# Designing an antibody Fv against the HTH-type transcriptional regulator ImmR

Our target is bacterial ImmR: MKYKVKIQELRKEKGLSQQELADKLNISQMMISKYENKSIDPSLERLVEIASILDVSLDELVEFNKIHDKYSKEIKNKW

Our starting Fv, with heavy (HC) and light (LC) chains each numbered sequentially: VH: QVQLQQPGAELVKPGASVKLSCKASGYFSKFEYIHWVKQRPGHGLEWIGEINPSNGKTNYNEKIQKKATLTADKSSSTAFMQLSSLTSEDSAVYYCARDKFGSGFSVWGAGTTVTVSS VL: DILLTQSPAILSVSPGERVSFSCRASQSVSAQLHWYQQRTNGSPRLLIKYAKRLASGIPSRFSGSGSGTDFTLSINSVESEDIANYYCQQSKKSPWTFGSGTKLEIK

This is the structural model for those sequences.
Amino acid sequence: MKYKVKIQELRKEKGLSQQELADKLNISQMMISKYENKSIDPSLERLVEIASILDVSLDELVEFNKIHDKYSKEIKNKW
Amino acid sequence: QVQLQQPGAELVKPGASVKLSCKASGYFSKFEYIHWVKQRPGHGLEWIGEINPSNGKTNYNEKIQKKATLTADKSSSTAFMQLSSLTSEDSAVYYCARDKFGSGFSVWGAGTTVTVSS
Amino acid sequence: DILLTQSPAILSVSPGERVSFSCRASQSVSAQLHWYQQRTNGSPRLLIKYAKRLASGIPSRFSGSGSGTDFTLSINSVESEDIANYYCQQSKKSPWTFGSGTKLEIK
């Protein structure tokens, strides 16, 4: 199962435009748009940068707890 | 845990300059800014400017008479603010504060009290 | 510049009461508004970031709400250690600006 990167939701929660987030990362606004529409997956380094700028953990950025809970239920159901 | 160390007090004469230091307990990343904030007795907080110590980029409060020059020394993890042509109106507590990624000033120094007296 | 207006200048409440601090921006700052506490002779301390997110190490009795131009900081049960000045600050448009502050007194 692939982790979902919720850049758009967290960016909007923080009140940041795509251009403002792009400026903080020193990249183009088009690149933010590509991350948000999933045309391109961010690298690990870029995920760390985005999480830092949005002031969230990597776990929150990729919804790790939600995915972990799903896997945990699947494992328990097999036992 | 990051801390910002500032000297406690500076006594200076009118017309002189002073260079205030702000030493971080860790190294600066490319996304960090050190901000400087002035607080006069009975007044609120006034943003002076910011510097990114990793690249030296500065941004100043242009509405206020430009008295400050911000610099940083990456190798010593220290940011500096030089105040020039001091008057009694420059007597205040000057804070440095660390901001990662524009998410608020999460770490503050204890402040340096600058007293300008004849 | 974005002007932040805090009201009232002084709040006087009894221990255990709920208190709210108002901050109004002269133009929209979206959610890019932060709250600080400053005790007498102390440095400012970040309480709330991005209008609503509790900063690390801050007690859960503190909360923030609002977006755009109207923002509120709340303490749901005031304690004696909460005696301080409270400031809002915007990071939407340079120059960054602070509100004039609200002093909390415990009677």
């Amino acid at each position: 199962m692939k982790y979902k990167v919720k850049i758009q939701e967290l960016r909007k929660e923080k009140g940041l435009s795509q251009q403002e987030l792009a400026d903080k990362l020193n990249i183009s606004q088009m690149m933010i748009s590509k991350y948000e529409n999933k045309s391109i997956d961010p690298s690990l380094e870029r995920l760390v940068e985005i999480a830092s700028i949005l002031d969230v953990s990597l776990d929150e950025l990729v919804e790790f707890n939600k995915i972990h809970d799903k896997y945990s239920k699947e494992i328990k159901n097999k036992w | 845990q990051v801390q910002l160390q500032q000297p406690g007090a500076e006594l200076v004469k009118p017309g002189a300059s002073v260079k205030l230091s702000c030493k971080a307990s860790g190294y600066f990343s490319k996304f960090e800014y050190i901000h400087w904030v002035k607080q006069r007795p009975g007044h609120g907080l006034e943003w002076i400017g910011e510097i990114n110590p990793s690249n030296g980029k500065t941004n100043y409060n242009e509405k206020i008479q430009k008295k400050a020059t911000l610099t940083a020394d990456k190798s010593s993890s220290t940011a500096f603010m030089q105040l020039s042509s001091l008057t009694s109106e420059d007597s205040a507590v000057y804070y440095c504060a660390r901001d990662k990624f524009g998410s608020g000033f999460s770490v503050w120094g204890a402040g340096t009290t600058v007293t300008v007296s004849s | 510049d974005i002007l932040l207006t805090q009201s009232p200048a002084i709040l006087s409440v009894s221990p255990g009461e709920r208190v709210s601090f108002s901050c109004r921006a002269s133009q929209s700052v979206s959610a890019q508004l932060h709250w600080y506490q400053q005790r007498t002779n102390g440095s400012p301390r970040l309480l709330i970031k991005y209008a609503k997110r509790l900063a690390s190490g801050i007690p859960s009795r503190f909360s923030g709400s609002g977006s755009g131009t109207d923002f509120t900081l709340s303490i749901n049960s005031v304690e004696s250690e909460d005696i301080a000045n409270y400031y809002c600050q915007q990071s939407k448009k340079s120059p960054w600006t602070f509100g004039s502050g609200t002093k909390l007194e415990i009677k």

Every structure and binding effect here is a model prediction, so experiments might tell a different story.

## HC Phe101→Trp + LC Ser30→Gln

Binder residues carry HC or LC; the rest are the target's. HC Phe101, in CDR-H3, rests against Ser52 and Ile53, and LC Ser30, in CDR-L1, against Gly15. We enlarge both. The mutant is predicted to underperform the parent sequence, meaning our best design so far. No reliable pose emerges, and either change could be responsible.

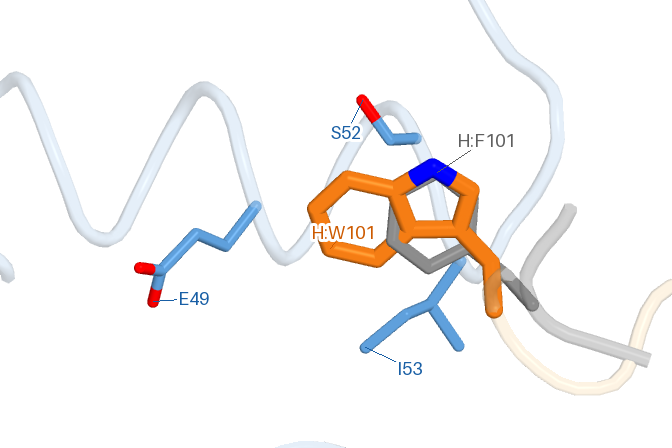
HC Phe101→Trp near Glu49, Ser52 and Ile53, with the old side chain gray, the new orange and target residues blue. These views use one predicted model apiece and draw its polar contacts as dashes; the description keeps to bonds found in a majority of the models.

## HC Lys100→Arg

HC Lys100, in CDR-H3, has no lasting target contact. With arginine, predicted association is on par with the parent sequence. Arginine finds no steady partner either, so we keep lysine.

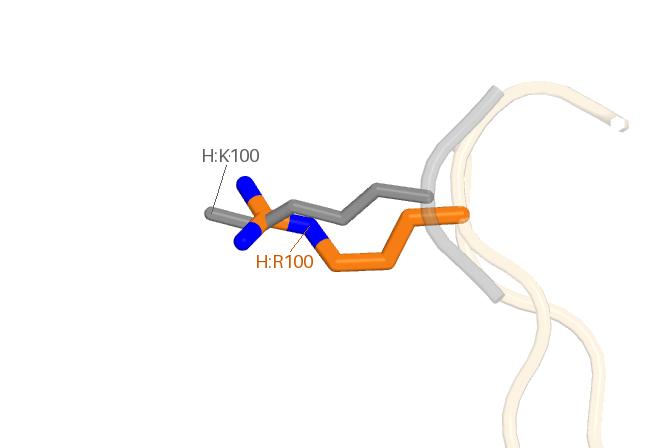
HC Lys100→Arg, with no target residue close enough to draw.

## HC Phe31→Trp + LC Tyr50→Met

HC Phe31, in CDR-H1, lies against Leu25 and Glu49; LC Tyr50, in CDR-L2, against Lys14. In this mutant, the modelled bond with the target is weaker than in the parent sequence. The pose is uncertain, though either original ring may supply a fit its replacement lacks.

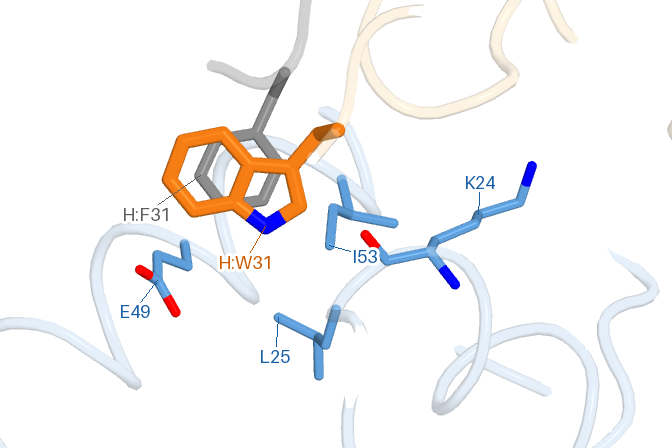
HC Phe31→Trp near Lys24, Leu25, Glu49 and Ile53.

## HC Phe101→Arg

Now arginine replaces the ring touching Ser52 and Ile53. Put simply, the binder is predicted to stick more tightly, and this becomes our parent sequence. The HC Arg101 backbone hydrogen-bonds to Lys24, while HC Phe31 gains Ile53. Perhaps a flexible side chain lets both loops settle against the target's helices.

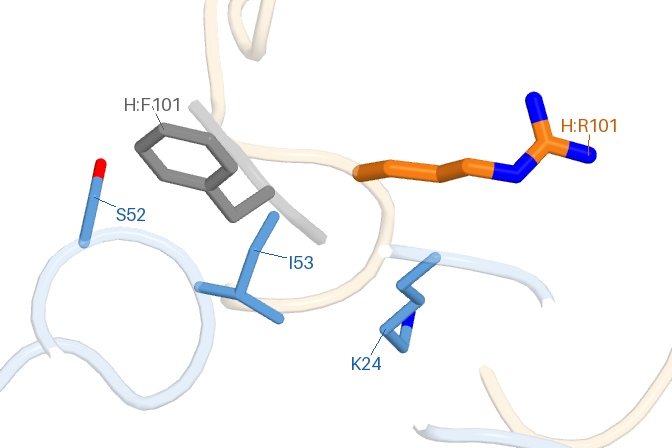
HC Phe101→Arg near Lys24, Ser52 and Ile53.

## HC Arg101→Gln + LC Ala31→Leu

HC Arg101 has that backbone bond to Lys24, and LC Ala31, in CDR-L1, touches Lys14. The mutant's computed binding falls short of the parent sequence. Without a dependable pose, we cannot separate the lost charge from the added branched bulk.

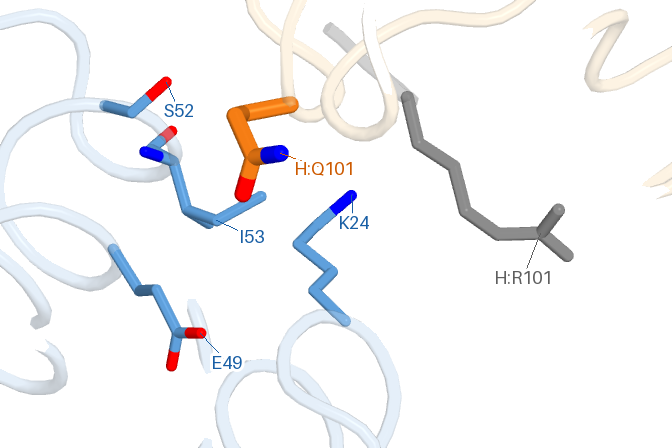
HC Arg101→Gln, overlaid on the earlier pose, near Lys24, Ser52 and Ile53.

## LC Ser30→Thr + LC Ser91→Ala

LC Ser30 touches Gly15 and hydrogen-bonds to its backbone; LC Ser91, in CDR-L3, has no steady contact. This mutant's predicted association is favored over the parent sequence, so both changes stay. Threonine preserves the hydroxyl and the same contacts, and alanine adds none, leaving the gain unexplained.

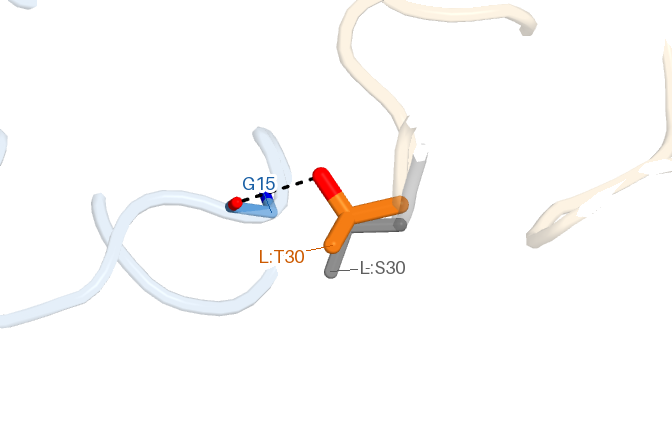
LC Ser30→Thr beside Gly15.

## LC Arg53→His + LC Lys92→Pro

LC Arg53, in CDR-L2, forms salt bridges with Glu13 and Glu60, despite the nearby positive Lys14. LC Lys92, in CDR-L3, pairs with Glu20. The mutant's modelled bond is far weaker than the parent sequence's, with no trustworthy pose. Removing positive partners for these glutamates probably hurts, and proline may also distort its loop.

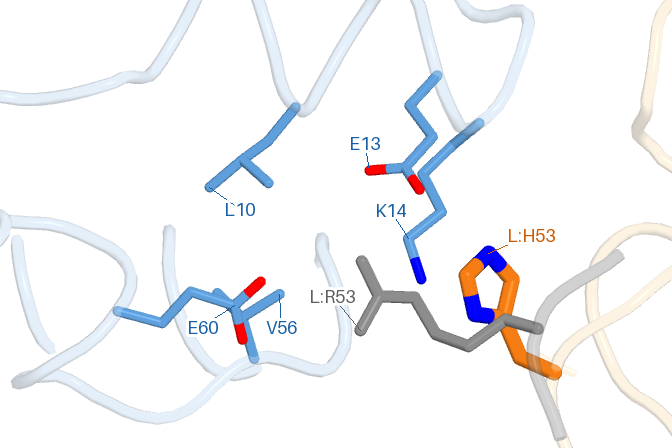
LC Arg53→His near Glu13, Lys14 and Glu60.

## HC Arg101→Trp + LC Ala31→Glu

HC Arg101 now hydrogen-bonds with Lys24 and leans on it and Ile53; LC Ala31 touches Lys14. These changes are predicted to make the binder stick far less tightly. No convincing pose appears. Tryptophan may fit poorly, or glutamate may be repelled by Glu13.

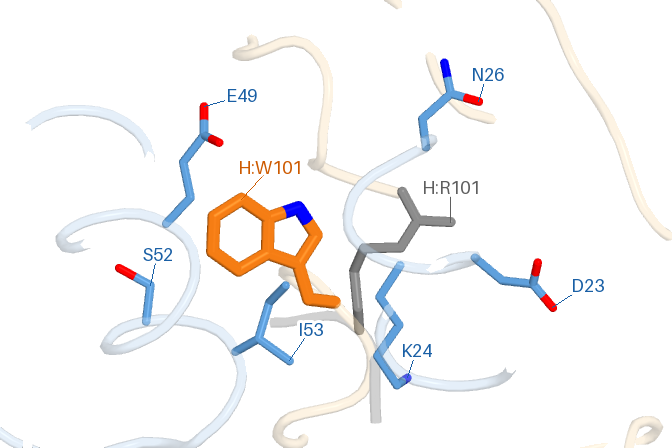
HC Arg101→Trp near Asp23, Lys24 and Ile53.

## HC Arg101→Phe + LC Thr30→Ser

Here we restore two starting residues, replacing HC Arg101 at Lys24 and Ile53, and LC Thr30 at Gly15. Predicted binding underperforms the parent sequence.

Serine keeps the Gly15 contacts, but phenylalanine returns to Ser52 and Ile53 without bonding to Lys24. HC Lys30, Phe31 and Ser103 each lose a contact, while LC Tyr50 and Arg53 each gain one. Together with the earlier single change, this suggests arginine seats the heavy chain better.

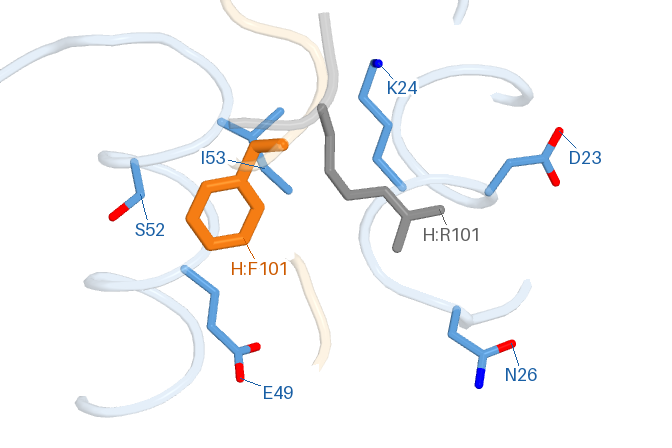
HC Arg101→Phe near Lys24, Ser52 and Ile53.

## LC Ala31→Met

LC Ala31 touches only Lys14. With methionine, computed association is on par with the parent sequence. The longer side chain also reaches Gly15, apparently to little benefit, so alanine stays.

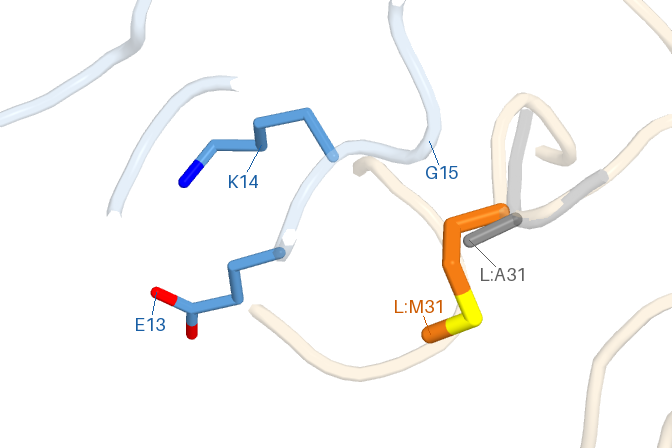
LC Ala31→Met near Glu13, Lys14 and Gly15.

## LC Ala31→Met + LC Ala51→Thr

We again replace the alanine at Lys14, along with LC Ala51, a CDR-L2 residue with no steady contact. The predicted bond is stronger than in the parent sequence, and we carry both forward.

Methionine now spans Glu13, Lys14 and Gly15, although HC Lys30 loses its packing on Glu49. Since methionine alone is neutral, threonine seems to matter. It makes no steady target contact, so it may help position neighboring residues.

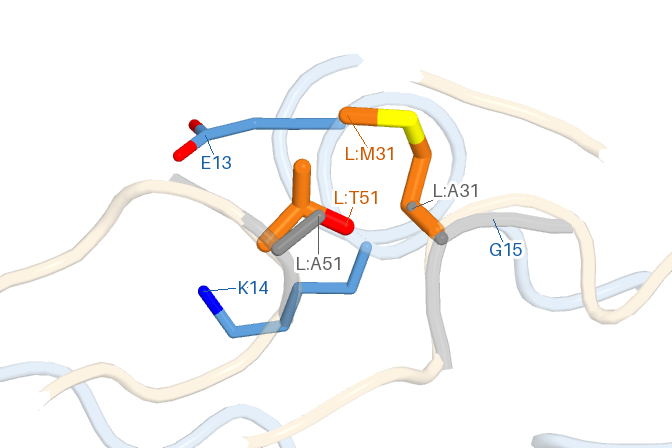
LC Ala31→Met + LC Ala51→Thr near Glu13, Lys14 and Gly15.

## HC Gly102→Pro + LC Tyr50→Asn

HC Gly102, in CDR-H3, just grazes Lys24, and LC Tyr50 lies against Lys14. Put simply, this mutant is expected to stick far less tightly, and its pose is unresolved. Proline restricts the backbone and asparagine removes a broad packing surface; either could be costly.

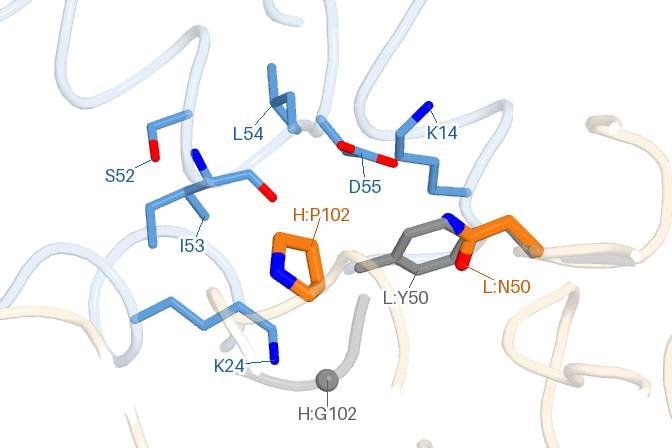
HC Gly102→Pro + LC Tyr50→Asn, overlaid on the earlier pose, near Lys14, Lys24 and Ile53.

## LC Thr30→Arg + LC Arg53→Lys

LC Thr30 bonds to the Gly15 backbone, and LC Arg53 bridges Glu13 and Glu60. Modelled binding greatly underperforms the parent sequence, with no credible pose. Lysine keeps the charge but may not span two glutamates as arginine's forked tip does. Alternatively, the new arginine may crowd Gly15.

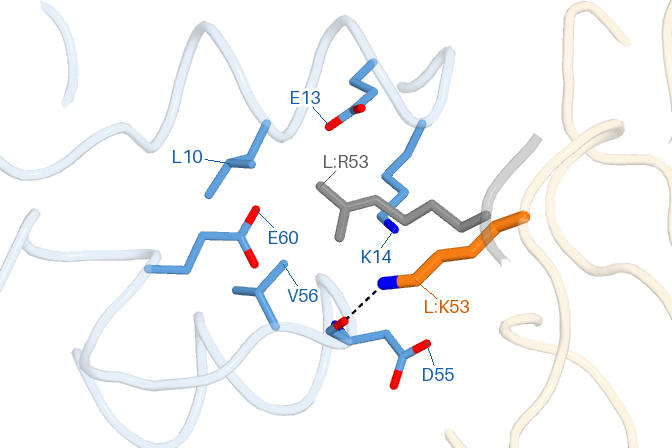
LC Arg53→Lys near Glu13, Lys14 and Glu60.

## LC Lys49→Pro + LC Lys52→Arg

Framework residue LC Lys49 forms a salt bridge with Asp55; LC Lys52, in CDR-L2, brushes Glu13. Predicted association is disfavored relative to the parent sequence. Arginine still only brushes Glu13, while proline loses Asp55, as does HC Ser103. Weakened contact with that aspartate is the likely cause.

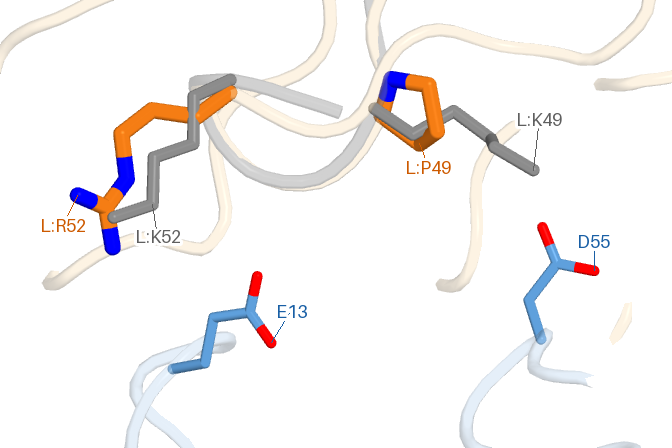
LC Lys49→Pro + LC Lys52→Arg near Glu13 and Asp55.

## HC Lys100→Arg + HC Ser103→Thr

In CDR-H3, HC Lys100 now skims Ser52, and HC Ser103 rests on Asp55. The computed bond is stronger than in the parent sequence, so we adopt both.

HC Arg100 hydrogen-bonds to Ser52's side chain and backbone and forms a salt bridge with Asp55, which threonine still touches. HC Arg101 gains hydrogen bonds to the Asp23 and Lys24 backbones. Arginine at HC 100 was neutral earlier, so its value probably depends on threonine or the intervening changes.

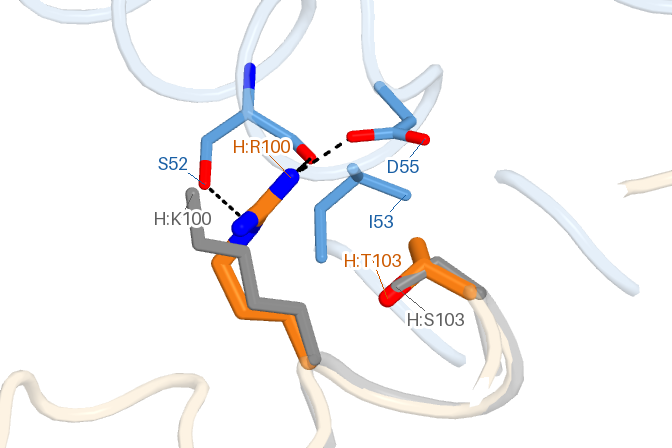
HC Lys100→Arg + HC Ser103→Thr near Ser52, Ile53 and Asp55.

## HC Phe31→Gln + LC Met31→Phe

HC Phe31 covers Leu25, Glu49 and Ile53, while LC Met31 covers Glu13 through Gly15. The changes are predicted to make the binder stick much less tightly. With no settled pose, we can only suspect that glutamine suits the hydrophobic patch poorly, or that a rigid ring cannot follow methionine's path.

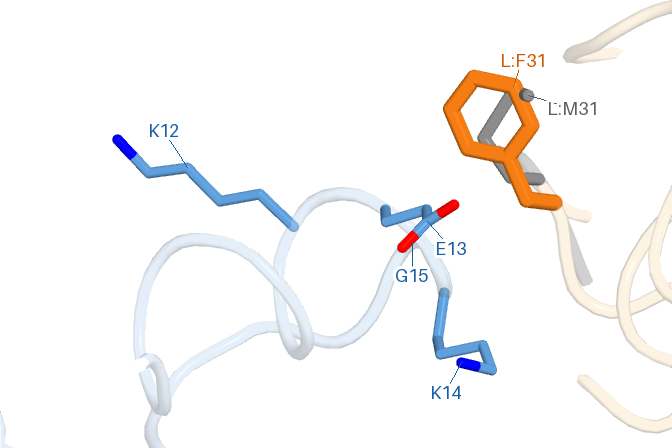
LC Met31→Phe near Glu13, Lys14 and Gly15.

## LC Tyr50→Asn + LC Lys92→Ile

LC Tyr50 contacts Lys14, and LC Lys92 pairs with Glu20. The mutant's predicted binding falls far below the parent sequence's, and no pose is reliable. It gives up both a ring and a salt bridge, so we cannot divide the blame.

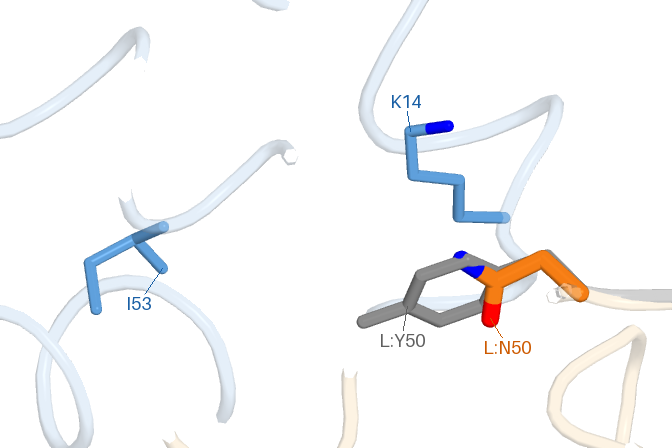
LC Tyr50→Asn, overlaid on the earlier pose, near Lys14 and Ile53.

## HC Lys30→Tyr + LC Met31→Glu

HC Lys30, in CDR-H1, now forms a salt bridge with Glu49; LC Met31 spans Glu13 through Gly15. Modelled association is strongly disfavored relative to the parent sequence.

Tyrosine offers Glu49 only a hydrogen bond. Glutamate keeps Lys14 and Gly15 but loses Glu13, possibly through repulsion. HC Arg100 also loses its bonds to Asp55 and the Ser52 backbone, and HC Arg101 its bond to Asp23, suggesting the disturbance spreads.

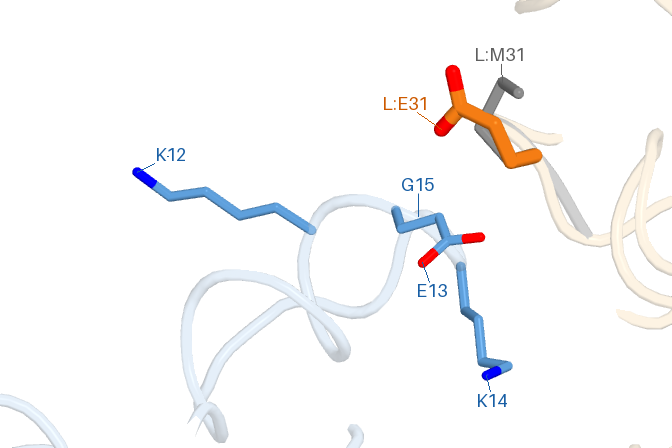
LC Met31→Glu near Glu13, Lys14 and Gly15.

## What this target wants from a binder

Our best design overall is this: VH: QVQLQQPGAELVKPGASVKLSCKASGYFSKFEYIHWVKQRPGHGLEWIGEINPSNGKTNYNEKIQKKATLTADKSSSTAFMQLSSLTSEDSAVYYCARDRRGTGFSVWGAGTTVTVSS VL: DILLTQSPAILSVSPGERVSFSCRASQSVTMQLHWYQQRTNGSPRLLIKYTKRLASGIPSRFSGSGSGTDFTLSINSVESEDIANYYCQQAKKSPWTFGSGTKLEIK

It carries HC Lys100→Arg + Phe101→Arg + Ser103→Thr and LC Ser30→Thr + Ala31→Met + Ala51→Thr + Ser91→Ala. Predicted binding is far better than at the start, with moderate confidence in the interface.

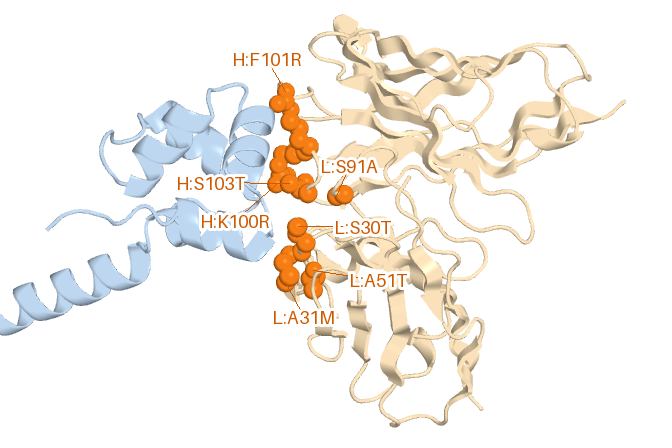
The final complex, with target pale blue, binder pale orange and changed side chains as orange spheres.

The predictions favor positive side chains facing the target's acids: HC Lys30 at Glu49, HC Arg100 and LC Lys49 at Asp55, LC Arg53 at Glu13 and Glu60, and LC Lys92 at Glu20. They favor HC Arg101 reaching the backbone around Lys24, rings at HC Phe31 and LC Tyr50, and flexible LC Met31 alongside LC Thr51. Small hydroxyl residues suit LC 30 and HC 103, while LC Gln32, never varied, hydrogen-bonds to Gly15 and Glu20.

They disfavor lost salt bridges, aromatics at HC 101, long side chains at LC 30, glutamate or phenylalanine at LC 31, and the prolines we tried. Those warnings come mostly from paired changes, so each is provisional.